Engineer: The target is the ATP synthase epsilon chain from Ureaplasma: MANLTKLKIVTPYAQILEKDVYSVELKTSEGRITVLPDHNPLMSTIENHVAYIRELPNTPRKPLLLLDGIVYIEQHQVRVFSDYFKFLDEIQIDEINSSLNQLKHDLNNEEDDKKKLQLKSKIKLNESILIAYKDR

The starting design is a 79-residue minibinder: GKKIFVKITREEARKVVKKLFRAALNGEDTFVPVGPVIVEVGKENVSLLLLNLRAGAKKAEKDGDDPVVDVSDFDVRPN

This is the structural model for those sequences.
Amino acid sequence: MANLTKLKIVTPYAQILEKDVYSVELKTSEGRITVLPDHNPLMSTIENHVAYIRELPNTPRKPLLLLDGIVYIEQHQVRVFSDYFKFLDEIQIDEINSSLNQLKHDLNNEEDDKKKLQLKSKIKLNESILIAYKDR
Amino acid sequence: GKKIFVKITREEARKVVKKLFRAALNGEDTFVPVGPVIVEVGKENVSLLLLNLRAGAKKAEKDGDDPVVDVSDFDVRPN
């Protein structure tokens, strides 16, 4: 009988992942770790990276793009607050590049400082996705 | 606005993160003890406190010190 842990990921934009998994591999500020059930409590920051989840002990790892955040690990739960997450096979790079081109155009034409900051934040997010995807 | 920064232990930070996750997932207003203050958070601002805690945790990891959390943008009261 497989012992599993509950993975919960939340973003600032109300995006939520809840999934029972055997393991999750994360890149923390101190290095990559693999979290199995019964892991000691740990809180750490995480970096932009490709995480890997394994649904059952003998299944292939499934890659998940996971950006900057905090991880809180308990015996049977792993909770992540992150800027962004998406499974790699759901990411459409051409759409991200198109969005970046449009955002950069909109920024060059925007005069309101508040709206400029919002555009810069979206550009930075999409650039972070591309960099992390390239490094997969 | 007045700048309010509080230093908390890593153990306290774990408890704060746990409460903030509960609030974020349930969408409920709550009062979160953060060291010497109690911070009122709800659906609209829980993510901001998590972002500020992340920033404090990153700096604490770099400096080898305890996290300092910016609570300036929140309703706070003494703990």

How does it sit on the target?

Analyst: All the structures and outcomes here are computed predictions, and none is a measurement. The binder lays two helices against a surface made mostly of strands. On helix 1, Ala13, Arg14 and Val17 gather around the target's Met43, while Arg14, Val17 and Lys18 meet its Tyr72. Lys18 also pairs with target Glu74. Further along, Phe21 and Leu25 cover a patch around target Val10.

On helix 2, Ser47 touches target Pro12, and Leu50 and Leu51 rest on target Phe81. A polar stretch follows, with the binder's Arg54, Lys58 and Glu61 engaging the target's Asp83, Asp68, Thr45 and Ser29. This design is our reference until a variant outscores it.

Engineer: What does the first round, A13W+R54F, do?

Analyst: It scores far below the reference, and the binder cannot be placed reliably. Ala13 had fitted against target Met43, while Arg54 had a salt bridge to target Asp83 and a hydrogen bond to the Asp68 backbone. Phenylalanine can make neither bond, and tryptophan may crowd Met43. Either swap could be responsible.

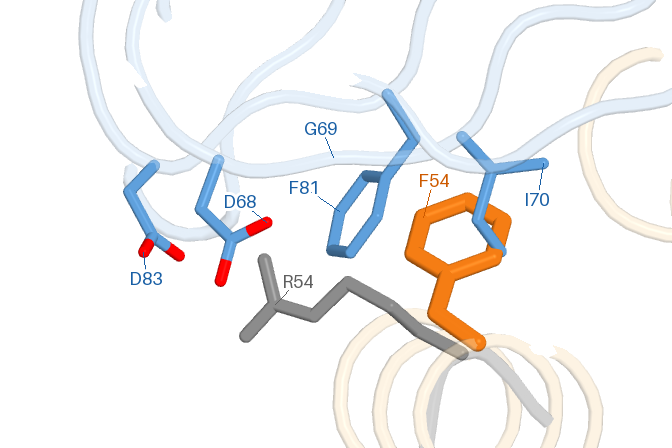
R54F, with the variant laid onto the earlier pose near target Asp68 and Asp83, showing the old side chain in gray, the new one in orange and target residues in blue. Dashes in these pictures mark polar contacts in a single prediction; the text counts only contacts that most of the models share.

Engineer: And K18Q+R54Y?

Analyst: That pair also lands far below the reference, with no dependable pose. Both swaps remove a positive charge that faced a target carboxylate, Glu74 for Lys18 and Asp83 for Arg54. The replacements can still form hydrogen bonds, but differ in reach and shape, and their effects cannot be separated.

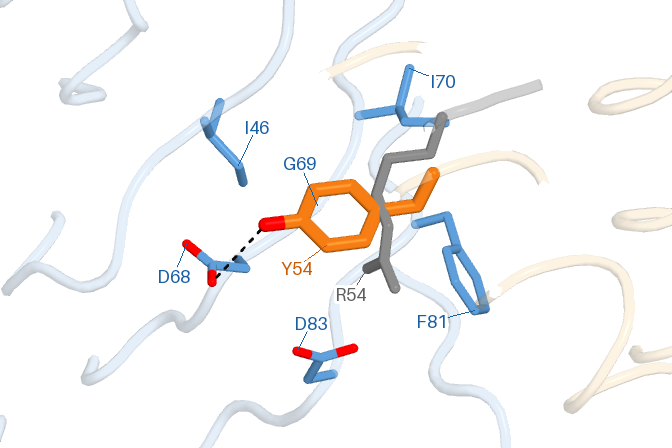
R54Y beside target Asp68, Gly69, Ile70 and Asp83.

Engineer: How about A13K+S47V?

Analyst: It scores far below the reference. The small original side chains sat against target Met43 and Pro12, respectively. Lysine adds length and charge, while valine trades a hydroxyl for branched bulk. Crowding is plausible at either site, but the variant's placement is too uncertain to tell.

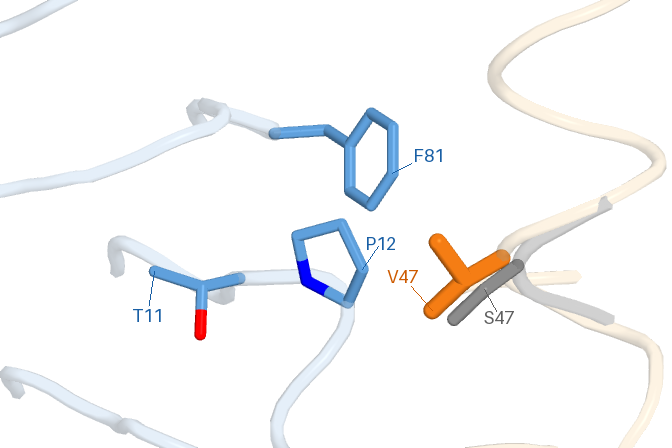
S47V near target Thr11, Pro12 and Phe81, with the variant laid onto the earlier pose.

Engineer: What happens with K18L alone?

Analyst: The score falls below the reference. Lys18 lay along target Tyr72 and ended in a salt bridge to Glu74. Leucine offers hydrocarbon with no polar tip, which suggests that this site prefers a polar side chain, although there is no reliable pose to confirm it.

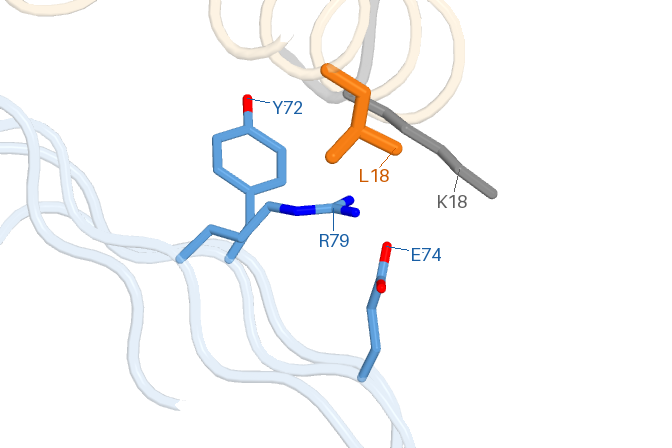
K18L beside target Tyr72, Glu74 and Arg79.

Engineer: Where does R54K+A57S come out?

Analyst: Far below the reference, again without a settled pose. Lysine keeps the charge that faced target Asp83 but lacks arginine's broad hydrogen-bonding head. Serine adds a hydroxyl where Ala57 only grazed target Thr45. Both changes look mild, and this round cannot assign the loss to either.

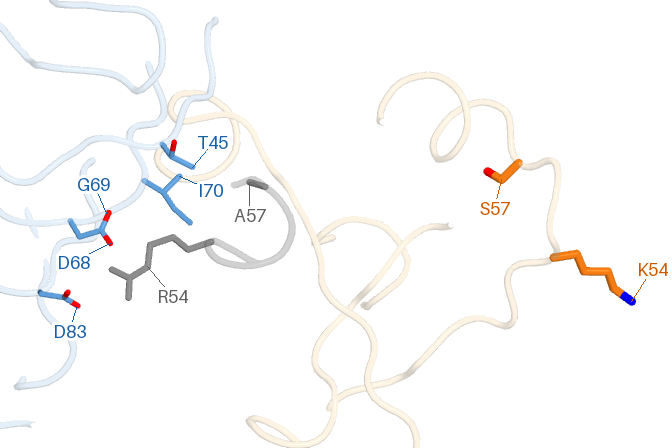
R54K+A57S near target Thr45, Asp68 and Asp83, with the variant laid onto the earlier pose.

Engineer: What about L51I?

Analyst: It scores far below the reference, which remains the starting design. Leu51 leaned on target Phe81. Isoleucine is the same size but branches next to the backbone, which may suit the helix or that contact less well. With the binder's position unresolved, that is only an inference.

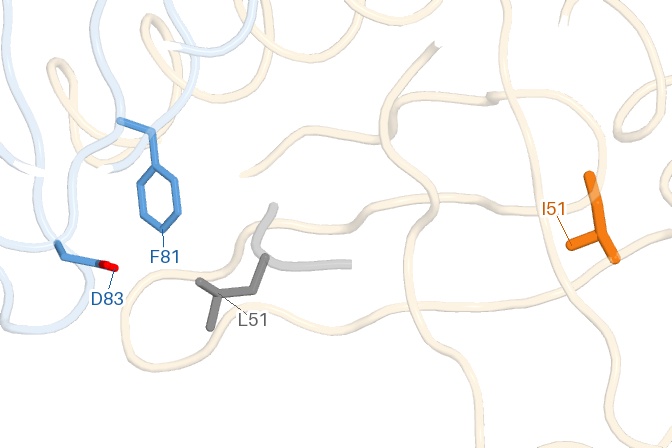
L51I near target Phe81 and Asp83, with the variant laid onto the earlier pose.

Engineer: How does R22D+L51Y fare?

Analyst: It scores far above the starting design and becomes the reference, so both swaps carry forward. Arg22 had no lasting contact, whereas Asp22 forms a salt bridge with target Arg79. Tyr51 only brushes target Phe81, where leucine had fuller contact, and the binder's Phe21 exchanges Phe81 for target Lys8. The new charge pair is an appealing explanation, but neither swap is tested alone here.

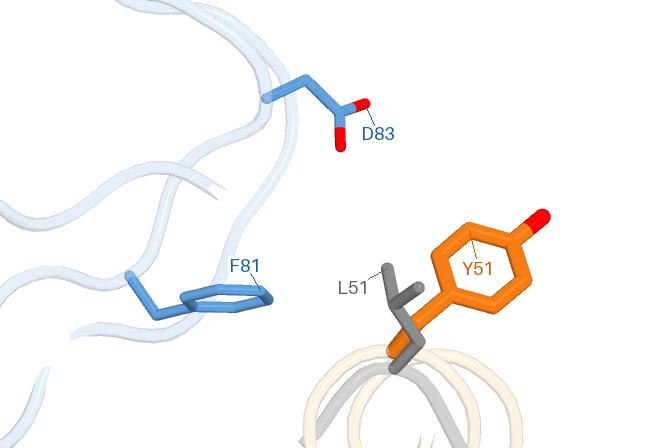
L51Y beside target Phe81 and Asp83.

Engineer: On that background, what does K18D+A57L do?

Analyst: This variant scores above the reference and replaces it, with both swaps kept. Lys18 paired with target Glu74 but also sat near the positive Arg79. Asp18 reverses the arrangement, pairing with Arg79 while sitting near the negative Glu74. Leu57 reaches target Met43 and Ile70, a nonpolar surface that alanine missed, and the binder's Phe21 returns from target Lys8 to Phe81. The gain could come from charge, packing or both.

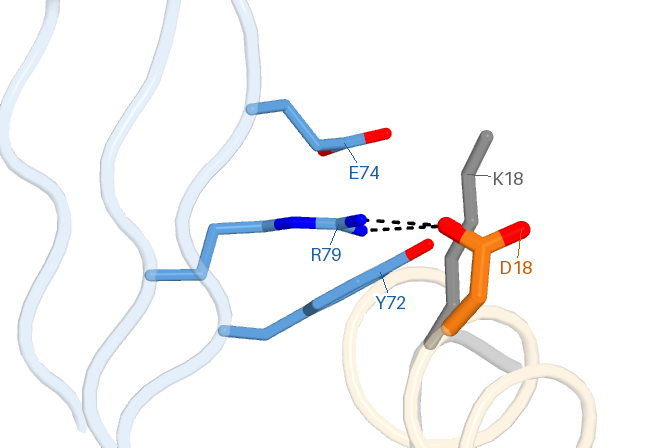
K18D among target Tyr72, Glu74 and Arg79.

Engineer: And R14H+D22G?

Analyst: The result is far below the reference. His14 keeps arginine's contacts with target Met43 and Tyr72 and adds a hydrogen bond to Tyr72. Gly22, however, gives up the salt bridge to target Arg79, and glycine tends to destabilize helices. The binder also shifts, and its Val17 leaves Met43. Those losses may outweigh the new bond, though histidine could share the blame.

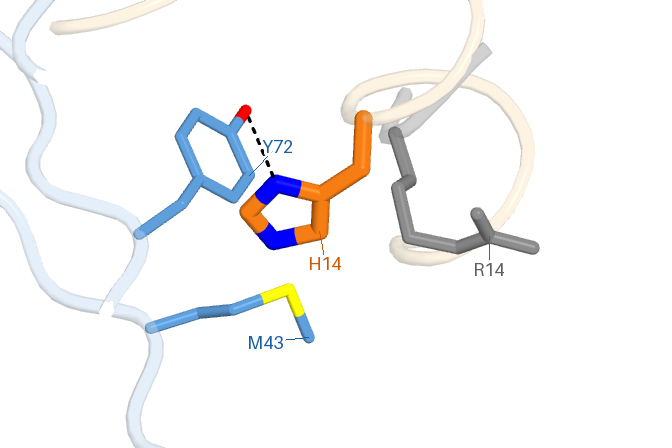
R14H near target Met43 and Tyr72, with the old binder laid onto the new pose.

Engineer: What does R54V do by itself?

Analyst: It drops the score far below the reference. Valine still touches target Gly69 and Ile70, but the Asp83 salt bridge and the hydrogen bond to the Asp68 backbone are gone. This single swap suggests that nonpolar contact is not enough between those acidic residues.

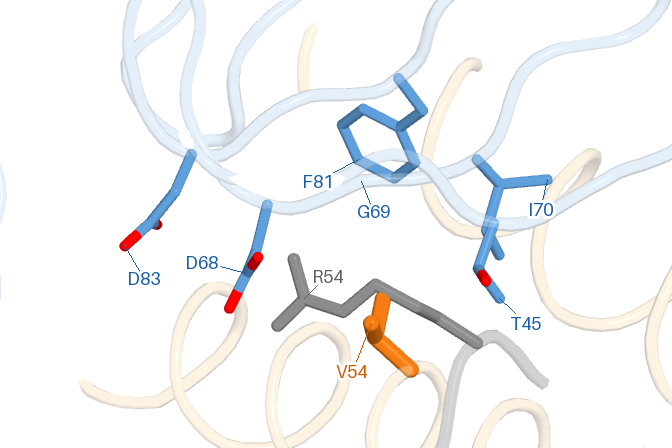
R54V beside target Asp68, Gly69, Ile70 and Asp83.

Engineer: And R54W, at the same position?

Analyst: That too scores far below the reference. Tryptophan covers target Asp68, Gly69 and Ile70 as arginine did, and finds a backbone hydrogen bond at Gly69 in place of Asp68. It cannot form a salt bridge with Asp83, and the binder's Lys58 loses its packing against target Thr45. Bulk and a hydrogen bond apparently do not replace positive charge.

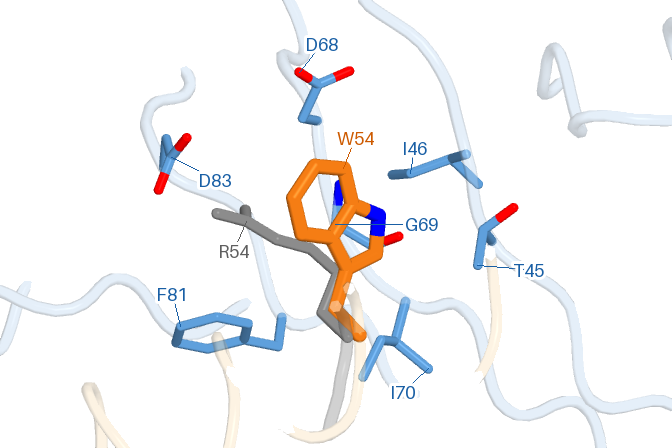
R54W beside target Thr45, Asp68, Gly69, Ile70 and Asp83.

Engineer: How does D18E compare?

Analyst: It scores about level with the reference, so Asp18 stays. Glutamate still meets target Tyr72 and remains near Glu74, but lacks the salt bridge to Arg79. That particular bridge seems dispensable, perhaps because the binder's Asp22 also pairs with Arg79.

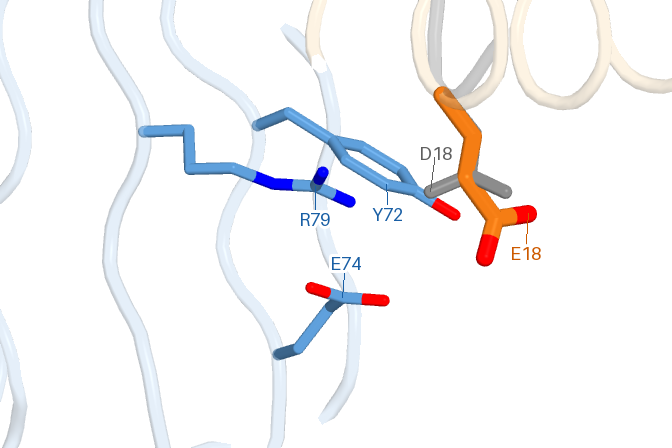
D18E among target Tyr72, Glu74 and Arg79.

Engineer: What comes of E61N?

Analyst: A score far below the reference. Glu61 made hydrogen bonds with target Ser29 and Thr45, whereas the shorter, neutral asparagine only skims the surface around Thr45. Helix 1 is affected too, with Val17 leaving target Tyr72 and Asp22 losing its bridge to target Arg79. Glutamate's reach and charge probably help seat the whole binder.

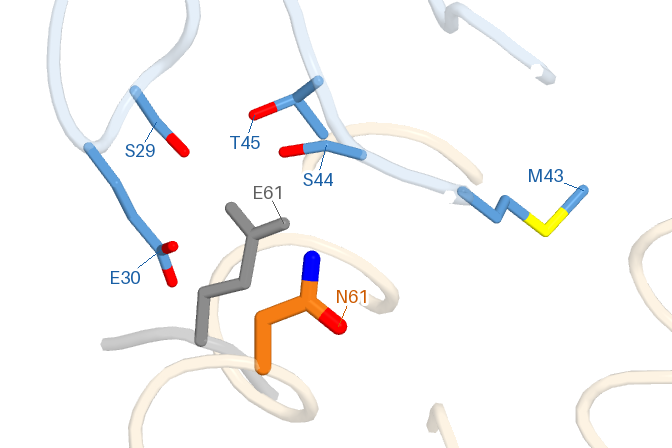
E61N near target Ser29, Glu30, Met43, Ser44 and Thr45.

Engineer: What about V17F?

Analyst: It scores far above the reference and is carried forward as the new one. Valine touched target Met43 and Tyr72. Phenylalanine keeps both and extends to Ile70, Arg79 and Phe81, apparently filling a largely nonpolar space. Nearby, the binder's Phe21 moves from target Phe81 to Lys8, and its Tyr51 gains contact with target Pro12 and a hydrogen bond to Asp83. As a lone swap, V17F earns the credit for the predicted gain.

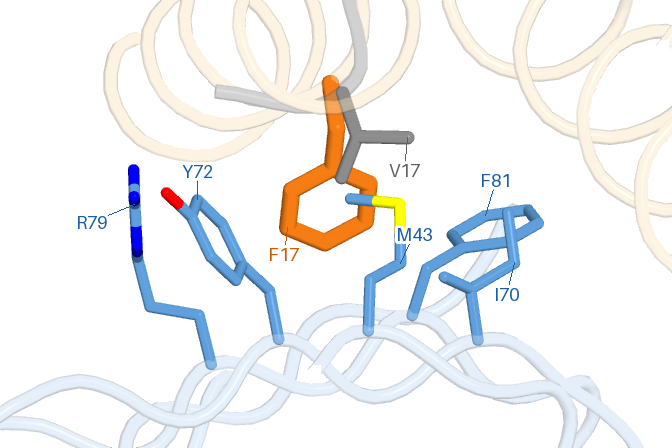
V17F among target Met43, Ile70, Tyr72, Arg79 and Phe81.

Engineer: From there, how does F17Y+F21W do?

Analyst: It comes in far below the reference. Tyr17 keeps most of phenylalanine's contacts, but exchanges packing against target Arg79 for a hydrogen bond to its backbone. Trp21 retains the old contacts and adds target Phe81. Meanwhile the binder shifts, pulling its Ser47 off Phe81 and its Tyr51 off both Phe81 and Pro12. One or both larger side chains may gain local contact at the expense of helix 2.

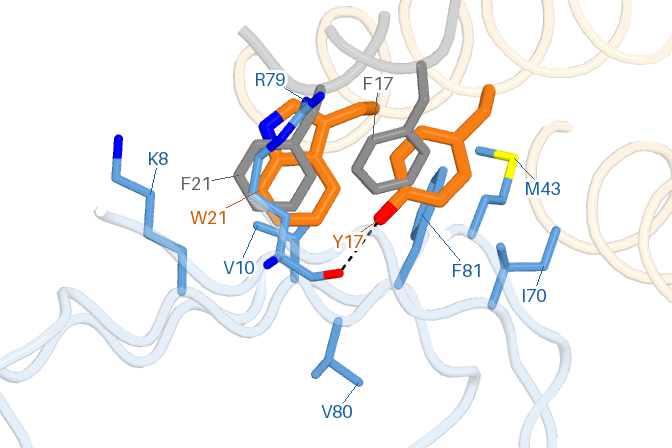
F17Y+F21W against target Lys8, Val10, Met43, Ile70, Arg79 and Phe81.

Engineer: And R14K+R54K?

Analyst: The score is essentially unchanged, and the reference keeps its arginines. Lys14 meets target Met43 and Tyr72 as Arg14 did. Lys54 loses the backbone hydrogen bond but forms salt bridges with target Asp68 and Asp83, supporting the idea that positive charge matters most here. The earlier drop with R54K+A57S may therefore reflect the serine or the different background.

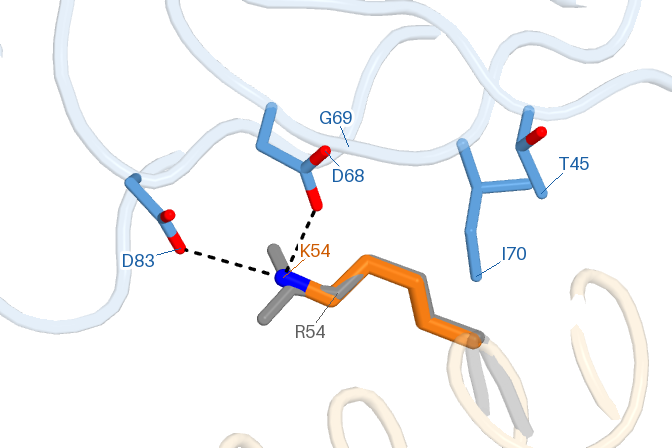
R54K beside target Asp68, Gly69, Ile70 and Asp83.

Engineer: What does D18N do?

Analyst: It scores on a par with the reference and is not adopted. Asparagine replaces the salt bridge to target Arg79 with a hydrogen bond, touches Tyr72 and avoids placing a negative charge beside Glu74. The binder's Arg54 also gains a bridge to target Asp68. These changes may balance, and position 18 appears not to need a charge.

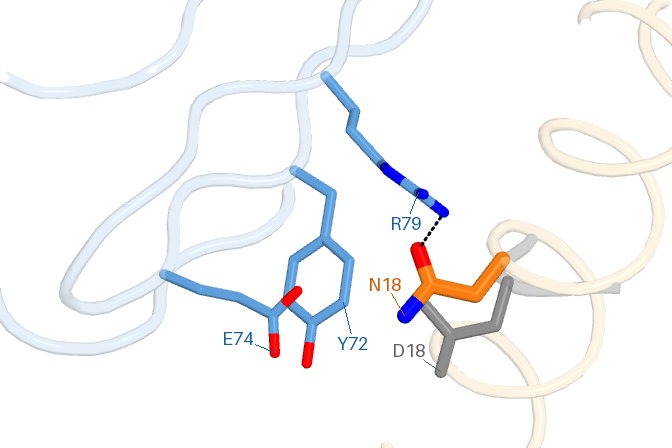
D18N among target Tyr72, Glu74 and Arg79.

Engineer: Which design is best overall?

Analyst: The one carrying V17F+K18D+R22D+L51Y+A57L. It scores far above the start, and its interface is predicted with confidence.

Its sequence is: GKKIFVKITREEARKVFDKLFDAALNGEDTFVPVGPVIVEVGKENVSLLLYNLRAGLKKAEKDGDDPVVDVSDFDVRPN

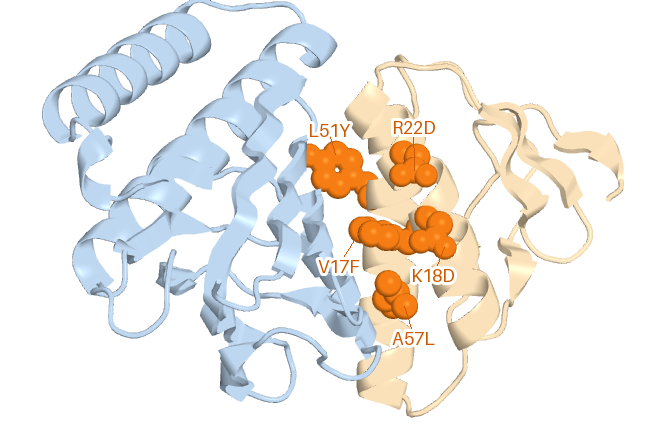
The whole final complex, with the target in pale blue, the binder in pale orange and the side chains that differ from the start as orange spheres.

Engineer: So what does this target want from a binder?

Analyst: The predictions favor a nonpolar center with matched polar groups around it. Phenylalanine at binder position 17 has the clearest support, spanning the target from Met43 and Tyr72 to Phe81. The binder's Phe21, Leu25 and Leu50 extend that surface, as do Leu57 and Tyr51, although each of those last two arrived with another swap.

Around that center, the predictions favor a long, positive side chain at 54 facing target Asp68 and Asp83, and glutamate at 61 reaching target Ser29 and Thr45. Aspartate at 22 facing target Arg79 also looks useful, on evidence from paired swaps. Position 18 accepts aspartate, glutamate or asparagine about equally.

They disfavor valine or aromatic rings at 54, asparagine at 61, leucine at 18 and isoleucine at 51. Paired swaps also counsel caution over large side chains at 13, glycine at 22, and enlarging Phe17 and Phe21 together. An added contact seems to help only if the rest of the interface stays seated.